Student: The site centres on an isoleucine in a loop of a bacterial ferredoxin, and the binder is a nanobody.
Target: MTRDIAGLTVEIDRTLCIGSGSCVGLAGEIFEIDEQNLVRFQEDPPDIDPERLKEACAVCPVDALRVYDDDEQVVP
Starting binder: QVQLQESGGGLVQAGGSLRLSCAASGTTVSDDLNGWYRQAPGKERELVAGILSDRIIRYADSVKGRFTISRDNAKNTVYLQMNSLKPEDTAVYYCAVVRLINPSTYRYEAYWGQGTQVTVSS

Modelled complex:
């Protein structure tokens, strides 16, 4: 699943997610854990600081989150 | 030092069973998130079974009812019991231990085994 946020494209690979919640802890207005214990986007995620968004995605211990800037992958 | 050793893979006929083991040292598996991942040729790695926060157990839809994740705390070992195996289960299976390093900063680290091959013949 993908969403454009703060000028970046964020991709969630739910097949990798182990439900650590690291991204929710750093960007809870963007991400949430659903009833399957998997990460998903909040319904209406605000445009936050793009550097904080990239940091929140980079802390995923299993690299389930990818971030693209103009089709260039910048996270991981 | 966290070290993981997978075992129990091999060649099996469709409908057969295998039990994978992941012996851990340098961490206590009951304190960690635990997962079995697999990667088939030409496909991306996927979580097959996990023991998550609050002891929630998750399975991929393709293995529900056939695979069971468990752990033996006395042996510090995580298992994957695989029953009713299908050729599409053929993959390298990886044990993952995801350890909470700092709860105040939401920091986890993942440790991976070397992988064990499972091949299911028709």
């Amino acid at each position: 699943m993908t969403r454009d946020i703060a000028g970046l494209t964020v991709e969630i690979d739910r097949t990798l997610c182990i439900g650590s919640g690291s991204c929710v802890g750093l960007a809870g207005e963007i991400f949430e854990i659903d009833e399957q214990n998997l990460v998903r986007f909040q319904e209406d995620p605000p445009d936050i600081d793009p550097e904080r968004l990239k940091e929140a995605c980079a802390v995923c211990p299993v690299d389930a989150l990818r971030v693209y800037d103009d089709d260039e992958q910048v996270v991981p | 030092q966290v070290q993981l050793q997978e075992s129990g893979g091999g060649l099996v006929q469709a409908g057969g069973s295998l039990r994978l083991s992941c012996a851990a040292s340098g961490t206590t598996v009951s304190d960690d998130l635990n997962g079995w991942y697999r990667q088939a040729p030409g496909k991306e790695r996927e979580l097959v079974a996990g023991i998550l926060s609050d002891r929630i157990i998750r399975y991929a839809d393709s293995v529900k009812g056939r695979f069971t994740i468990s752990r033996d705390n006395a042996k510090n070992t995580v298992y994957l019991q695989m029953n009713s195996l299908k050729p599409e289960d053929t993959a390298v299976y990886y044990c993952a231990v995801v350890r909470l390093i700092n709860p105040s900063t939401y920091r986890y680290e993942a440790y991976w085994g070397q992988g064990t091959q499972v091949t299911v013949s028709s």
How does the nanobody meet that residue?

Tutor: Numbering sequentially along each chain, binder L33, L52 and V98, one from each CDR loop, gather around target I18. Framework residues meet target T15 and L16, and CDR3 reaches target S20 and P61. Every structure and outcome here is a computed prediction, untested by experiment.

Student: Binder N34 grazes target I18, while binder Y106 lies against target G25 and shares a backbone hydrogen bond with S22. How does N34->G + Y106->L compare with the starting baseline?

Tutor: Its predicted affinity falls short. No reliable pose emerges, so the cause is unclear.

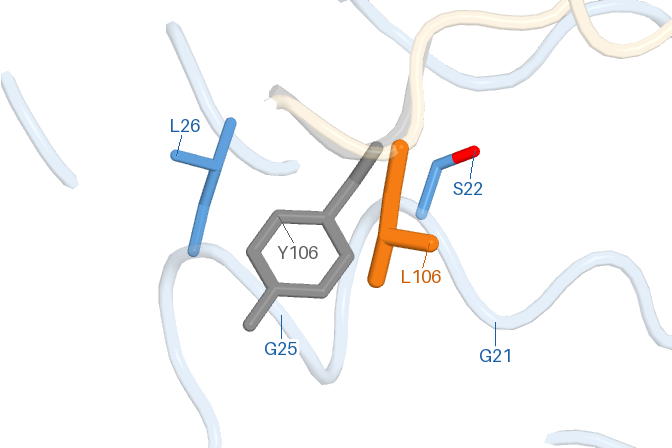
Y106->L near target S22, G25 and L26, with the old side chain gray, the new one orange and target residues blue. These views use one predicted model apiece and draw its polar contacts as dashes; the text follows the consensus of the predictions, so the two can differ.

Student: Binder L33 rests on target I18 and S20, and binder S53 brushes target G19 and N37. Does L33->Q + S53->Y hold the target more firmly?

Tutor: Less firmly, the prediction says, with no dependable pose. A polar glutamine may suit I18 poorly, but either swap could be responsible.

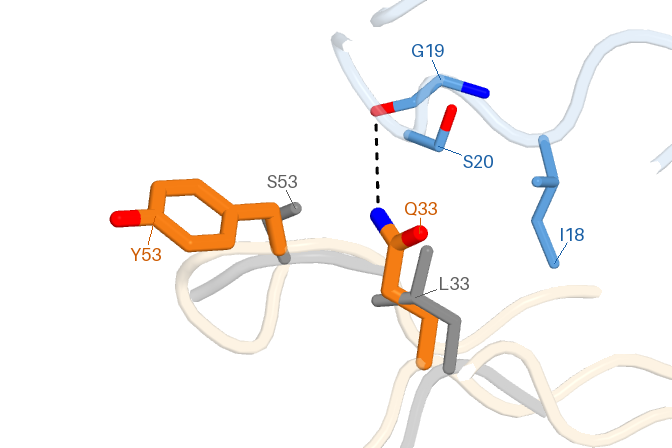
L33->Q + S53->Y near target I18, G19 and S20.

Student: Binder Y108 hydrogen-bonds to the target's S20 backbone and lies against S20 and P61. Binder A110 also touches P61. How does Y108->I + A110->P change engagement?

Tutor: Predicted engagement weakens, and the placement is uncertain. Losing the ring or stiffening CDR3 with proline might each explain it.

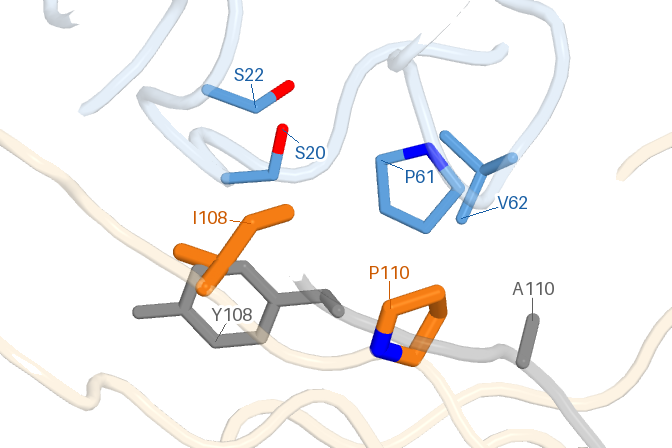
Y108->I + A110->P near target S20, P61 and V62.

Student: Is S53->H + Y108->Q, changing the serine near target G19 and the ring over target P61, stronger or weaker?

Tutor: Weaker, as modelled, without a trustworthy pose. Glutamine can hydrogen-bond, but probably covers proline less well than a ring.

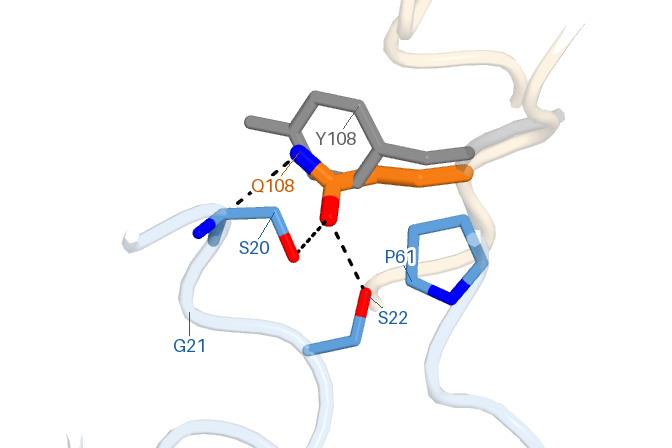
Y108->Q near target S20, S22 and P61.

Student: Take S53->T alone, where serine just reaches target G19 and N37. Better, worse or equivalent?

Tutor: About equivalent in predicted binding, so the baseline stays. Threonine only skims N37, and its extra methyl apparently adds little.

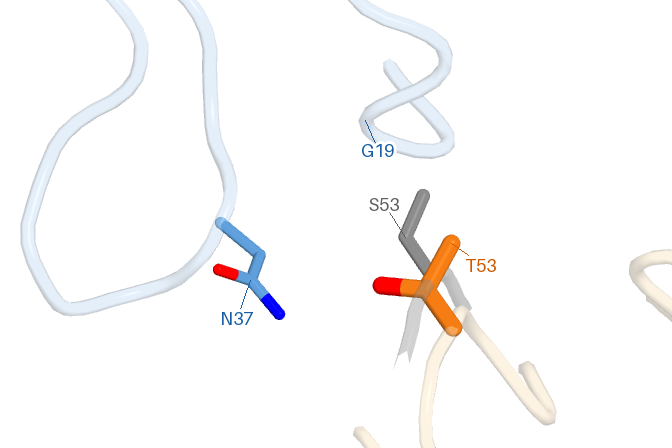
S53->T near target G19 and N37.

Student: Is S53->W + Y108->F favourable? It replaces that lightly engaged serine and removes the hydroxyl from the tyrosine bonded to target S20.

Tutor: Yes, it is predicted to be favourable and becomes the baseline. Binder W53 now hydrogen-bonds to the S20 backbone, while F108 covers target S20, S22 and P61. Binder R107 gains a salt bridge with target E55 and contact with V59, though binder Y106 loses its bond to S22. Tryptophan may take over the tyrosine's bonding role, but the two swaps cannot be credited separately.

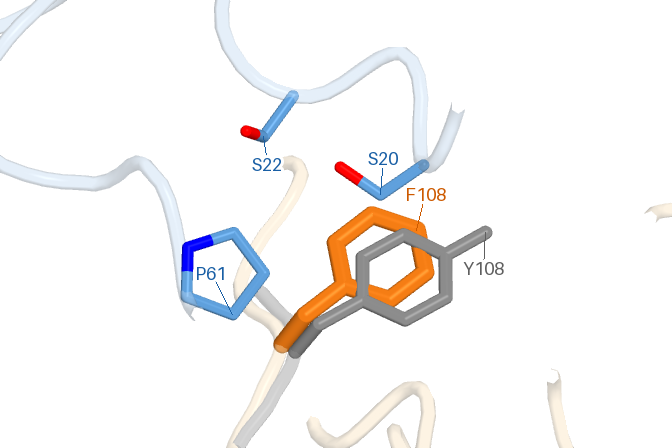
Y108->F near target S20, S22 and P61.

Student: Binder I56 leans on target N37, and binder F108 spans target S20, S22 and P61. How does I56->Y + F108->T compare?

Tutor: It falls far short of the baseline in predicted affinity, with no convincing pose. Threonine is probably too small to replace the ring, and tyrosine may crowd N37.

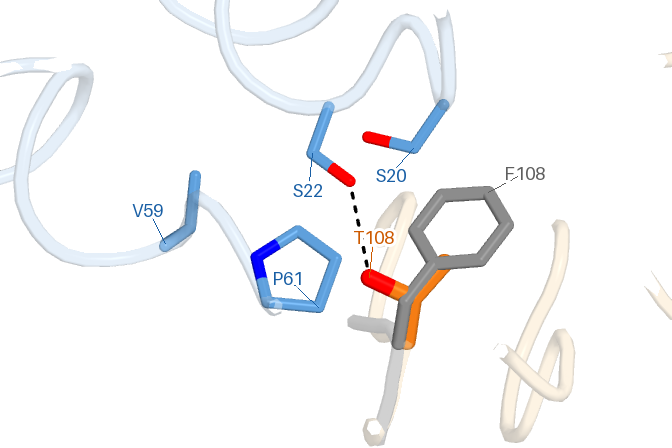
F108->T near target S20, S22, V59 and P61.

Student: Does N34->W + F108->T bind more firmly, enlarging the residue that grazes target I18 while shrinking the one over P61?

Tutor: Much less firmly, by prediction, and the pose is unresolved. Both designs with T108 fare badly, which suggests the ring matters, though neither isolates it.

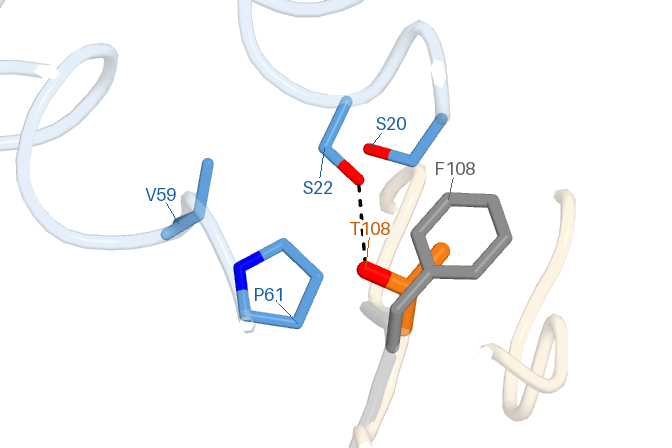
F108->T beside target S20, S22, V59 and P61.

Student: What does I56->R alone do to engagement, given isoleucine's contact with target N37?

Tutor: It weakens predicted engagement, leaving no reliable pose. Although target E35 is nearby, a long, charged side chain seems a poor substitute for compact nonpolar packing.

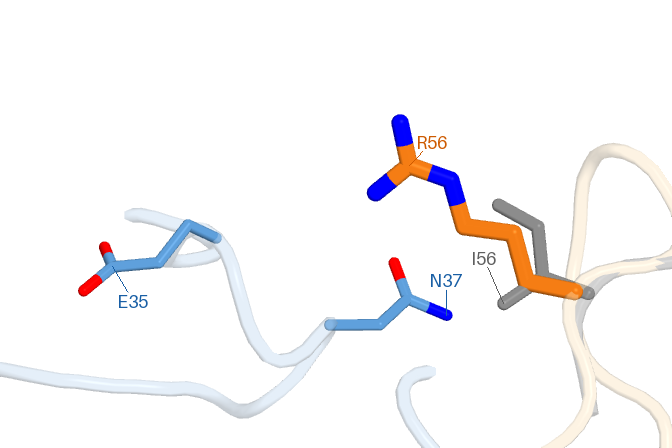
I56->R near target E35 and N37.

Student: Binder V29 has no lasting target contact, and binder A110 touches target P61. Is V29->F + A110->S stronger or weaker?

Tutor: Stronger in the prediction, making it the new baseline. Binder S110 keeps that contact and adds a hydrogen bond to P61's backbone, while binder R107 leaves target V59. F29 makes no steady contact either. The new bond is a plausible cause, but an indirect effect of F29 remains possible.

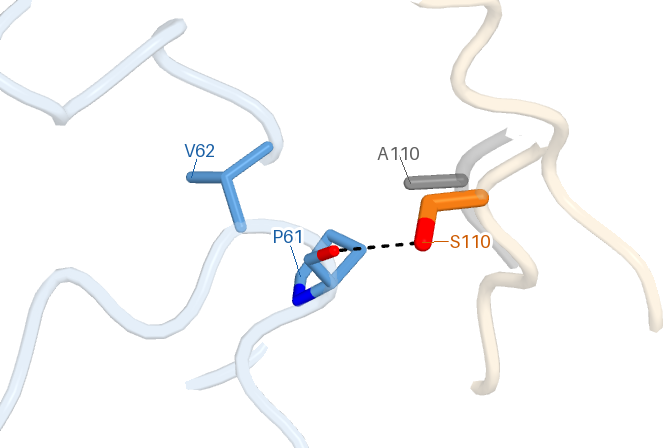
A110->S near target P61 and V62.

Student: In this baseline, binder L52 rests on target I18. Is L52->F better, worse or equivalent?

Tutor: A far better binder, as computed, and it is carried forward. F52 touches target I18, G19, N37 and L38. Binder W53 now also presses on target S20, while binder R58 loses contact with L38. This single swap earns the credit, probably because the broad ring fills space between two target segments.

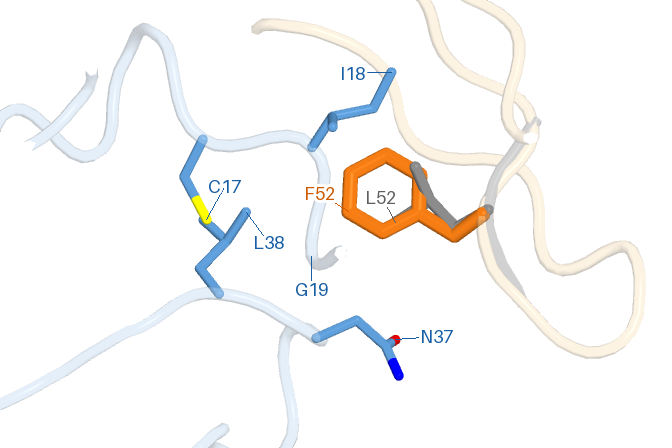
L52->F near target I18, G19, N37 and L38.

Student: Is F52->L + R107->K favourable? It changes that ring and the arginine paired with target E55.

Tutor: No, it is predicted to be strongly unfavourable. Binder L52 reaches just I18 and N37, R58 returns to target L38, and K107 holds no steady contact. Undoing the ring likely costs much, and keeping a positive charge does not preserve the salt bridge.

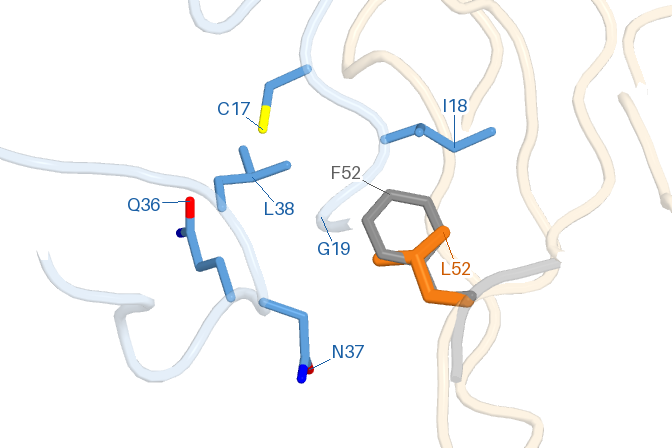
F52->L near target I18, G19, N37 and L38.

Student: Binder W53 lies on target S20 and hydrogen-bonds to the G19 and S20 backbone, while binder R107 pairs with target E55. How does W53->H + R107->S compare?

Tutor: Its predicted affinity is far below the baseline's, with no credible pose. Histidine may lack tryptophan's reach, and serine cannot form a salt bridge.

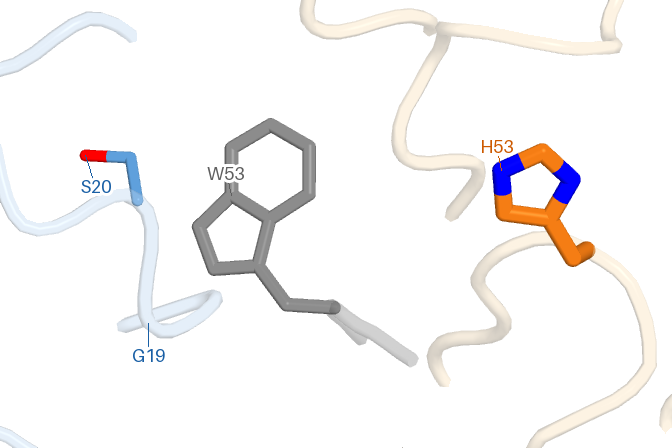
W53->H near target G19 and S20, with the variant laid onto the earlier design's pose.

Student: Binder F52 spans target I18 to L38 across the two segments, and binder Y106 lies on target G25 and L26. Does F52->T + Y106->P hold more firmly?

Tutor: Far less firmly, the model predicts. T52 hydrogen-bonds to target N37, P106 touches G21 and bonds to S22 through its backbone, and binder R58 bonds to the C17 backbone and touches L38. But both rings' contacts vanish, as do those of binder Y37 with V62, I56 with N37 and F108 with S22. The new bonds apparently cannot repay the lost packing.

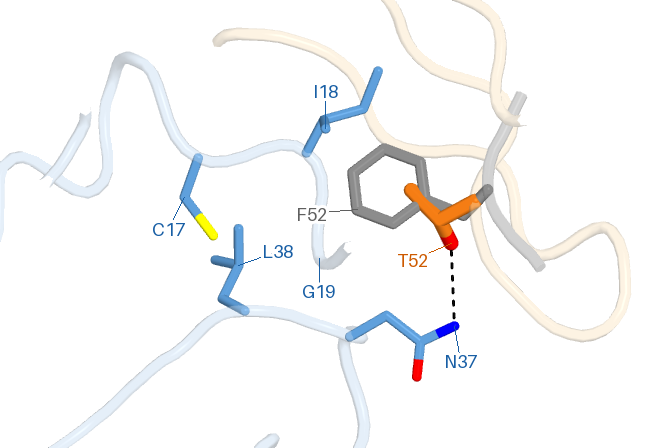
F52->T near target I18, G19, N37 and L38.

Student: How does F52->Y + Y106->R change engagement at those same spots, by target I18 and by G25 and L26?

Tutor: It greatly weakens predicted engagement, and no pose is dependable. The added hydroxyl may not fit, or arginine may suit the helix poorly.

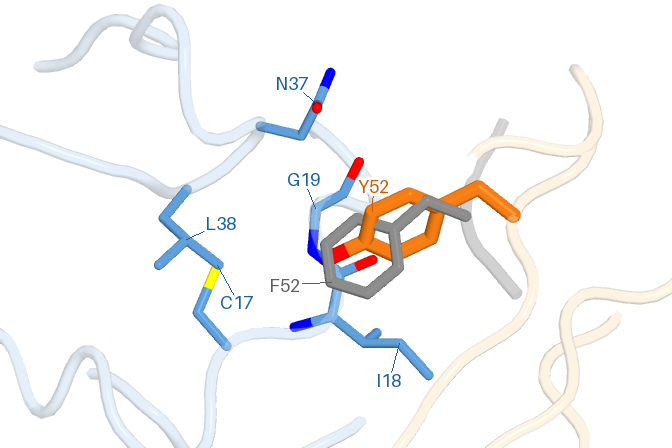
F52->Y near target I18, G19, N37 and L38, with the variant laid onto the earlier design's pose.

Student: Binder I56 touches target N37, and binder S110 bonds to target P61. Is I56->V + S110->E stronger or weaker?

Tutor: Much weaker, by prediction. V56 hardly reaches N37, E110 touches P61 without the hydrogen bond, and binder W112 loses target V62. Glutamate's side chain normally cannot donate to a backbone carbonyl, which may explain part of the drop.

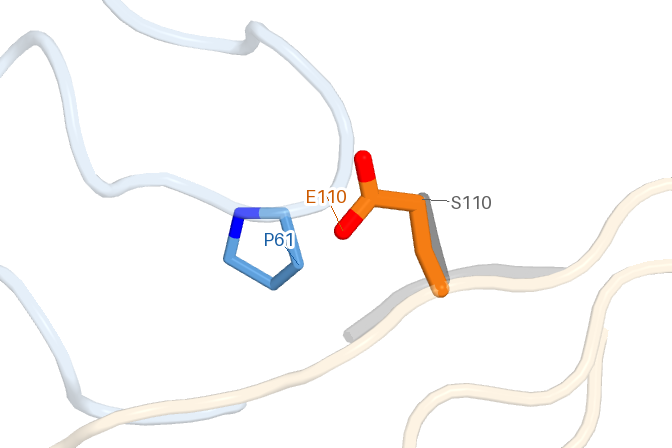
S110->E near target P61.

Student: Consider Y106->N alone, replacing the ring on target G25 and L26. Better, worse or equivalent?

Tutor: A far worse binder, as modelled, with no settled pose. This isolates the tyrosine's importance. Glycine leaves the helix surface open, which probably suits a flat ring better than any replacement tried.

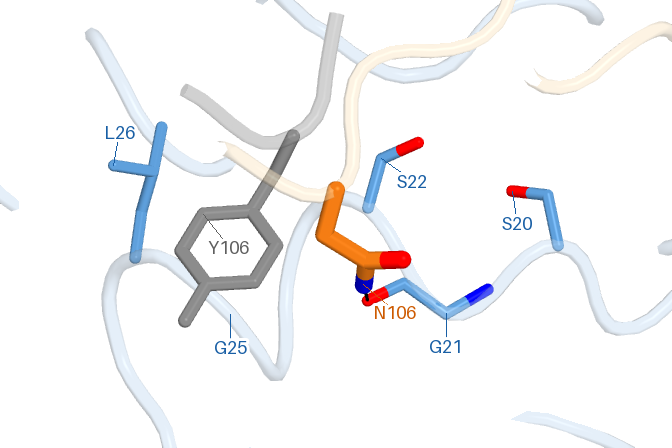
Y106->N near target S22, G25 and L26.

Student: Which design is best overall?

Tutor: The one carrying V29->F + L52->F + S53->W + Y108->F + A110->S. It is predicted to bind far better than the start, with a confidently modelled interface.
Final binder: QVQLQESGGGLVQAGGSLRLSCAASGTTFSDDLNGWYRQAPGKERELVAGIFWDRIIRYADSVKGRFTISRDNAKNTVYLQMNSLKPEDTAVYYCAVVRLINPSTYRFESYWGQGTQVTVSS

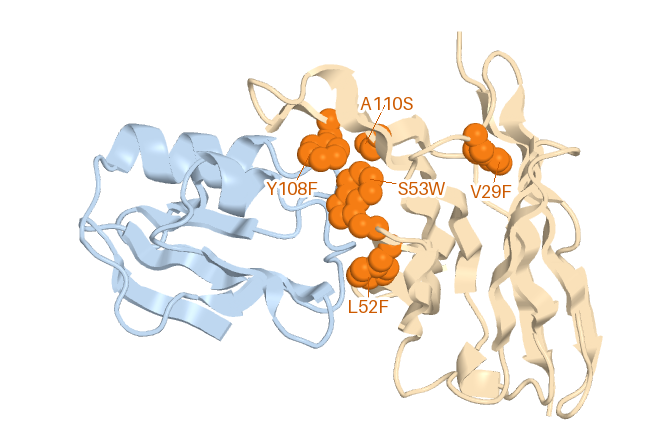
The final complex, with the target pale blue, the binder pale orange and side chains that differ from the start as orange spheres.

Student: What does this target want from a binder?

Tutor: The predictions favor aromatic cover with well-placed hydrogen bonds. The clearest cases are binder F52 against target I18, G19, N37 and L38, Y106 on target G25 and L26, and compact I56 on target N37. Paired swaps support binder W53 bonding to the G19 and S20 backbone, F108 over S20, S22 and P61, small S110 bonding to P61, R107 pairing with E55, and nonpolar L33 on I18. The framework contacts at target T15, L16, V62 and R66 remain, though no swap tests them. The predictions argue against shrinking the rings, trading their packing for polar contacts, or putting charges at binder positions 56 and 110.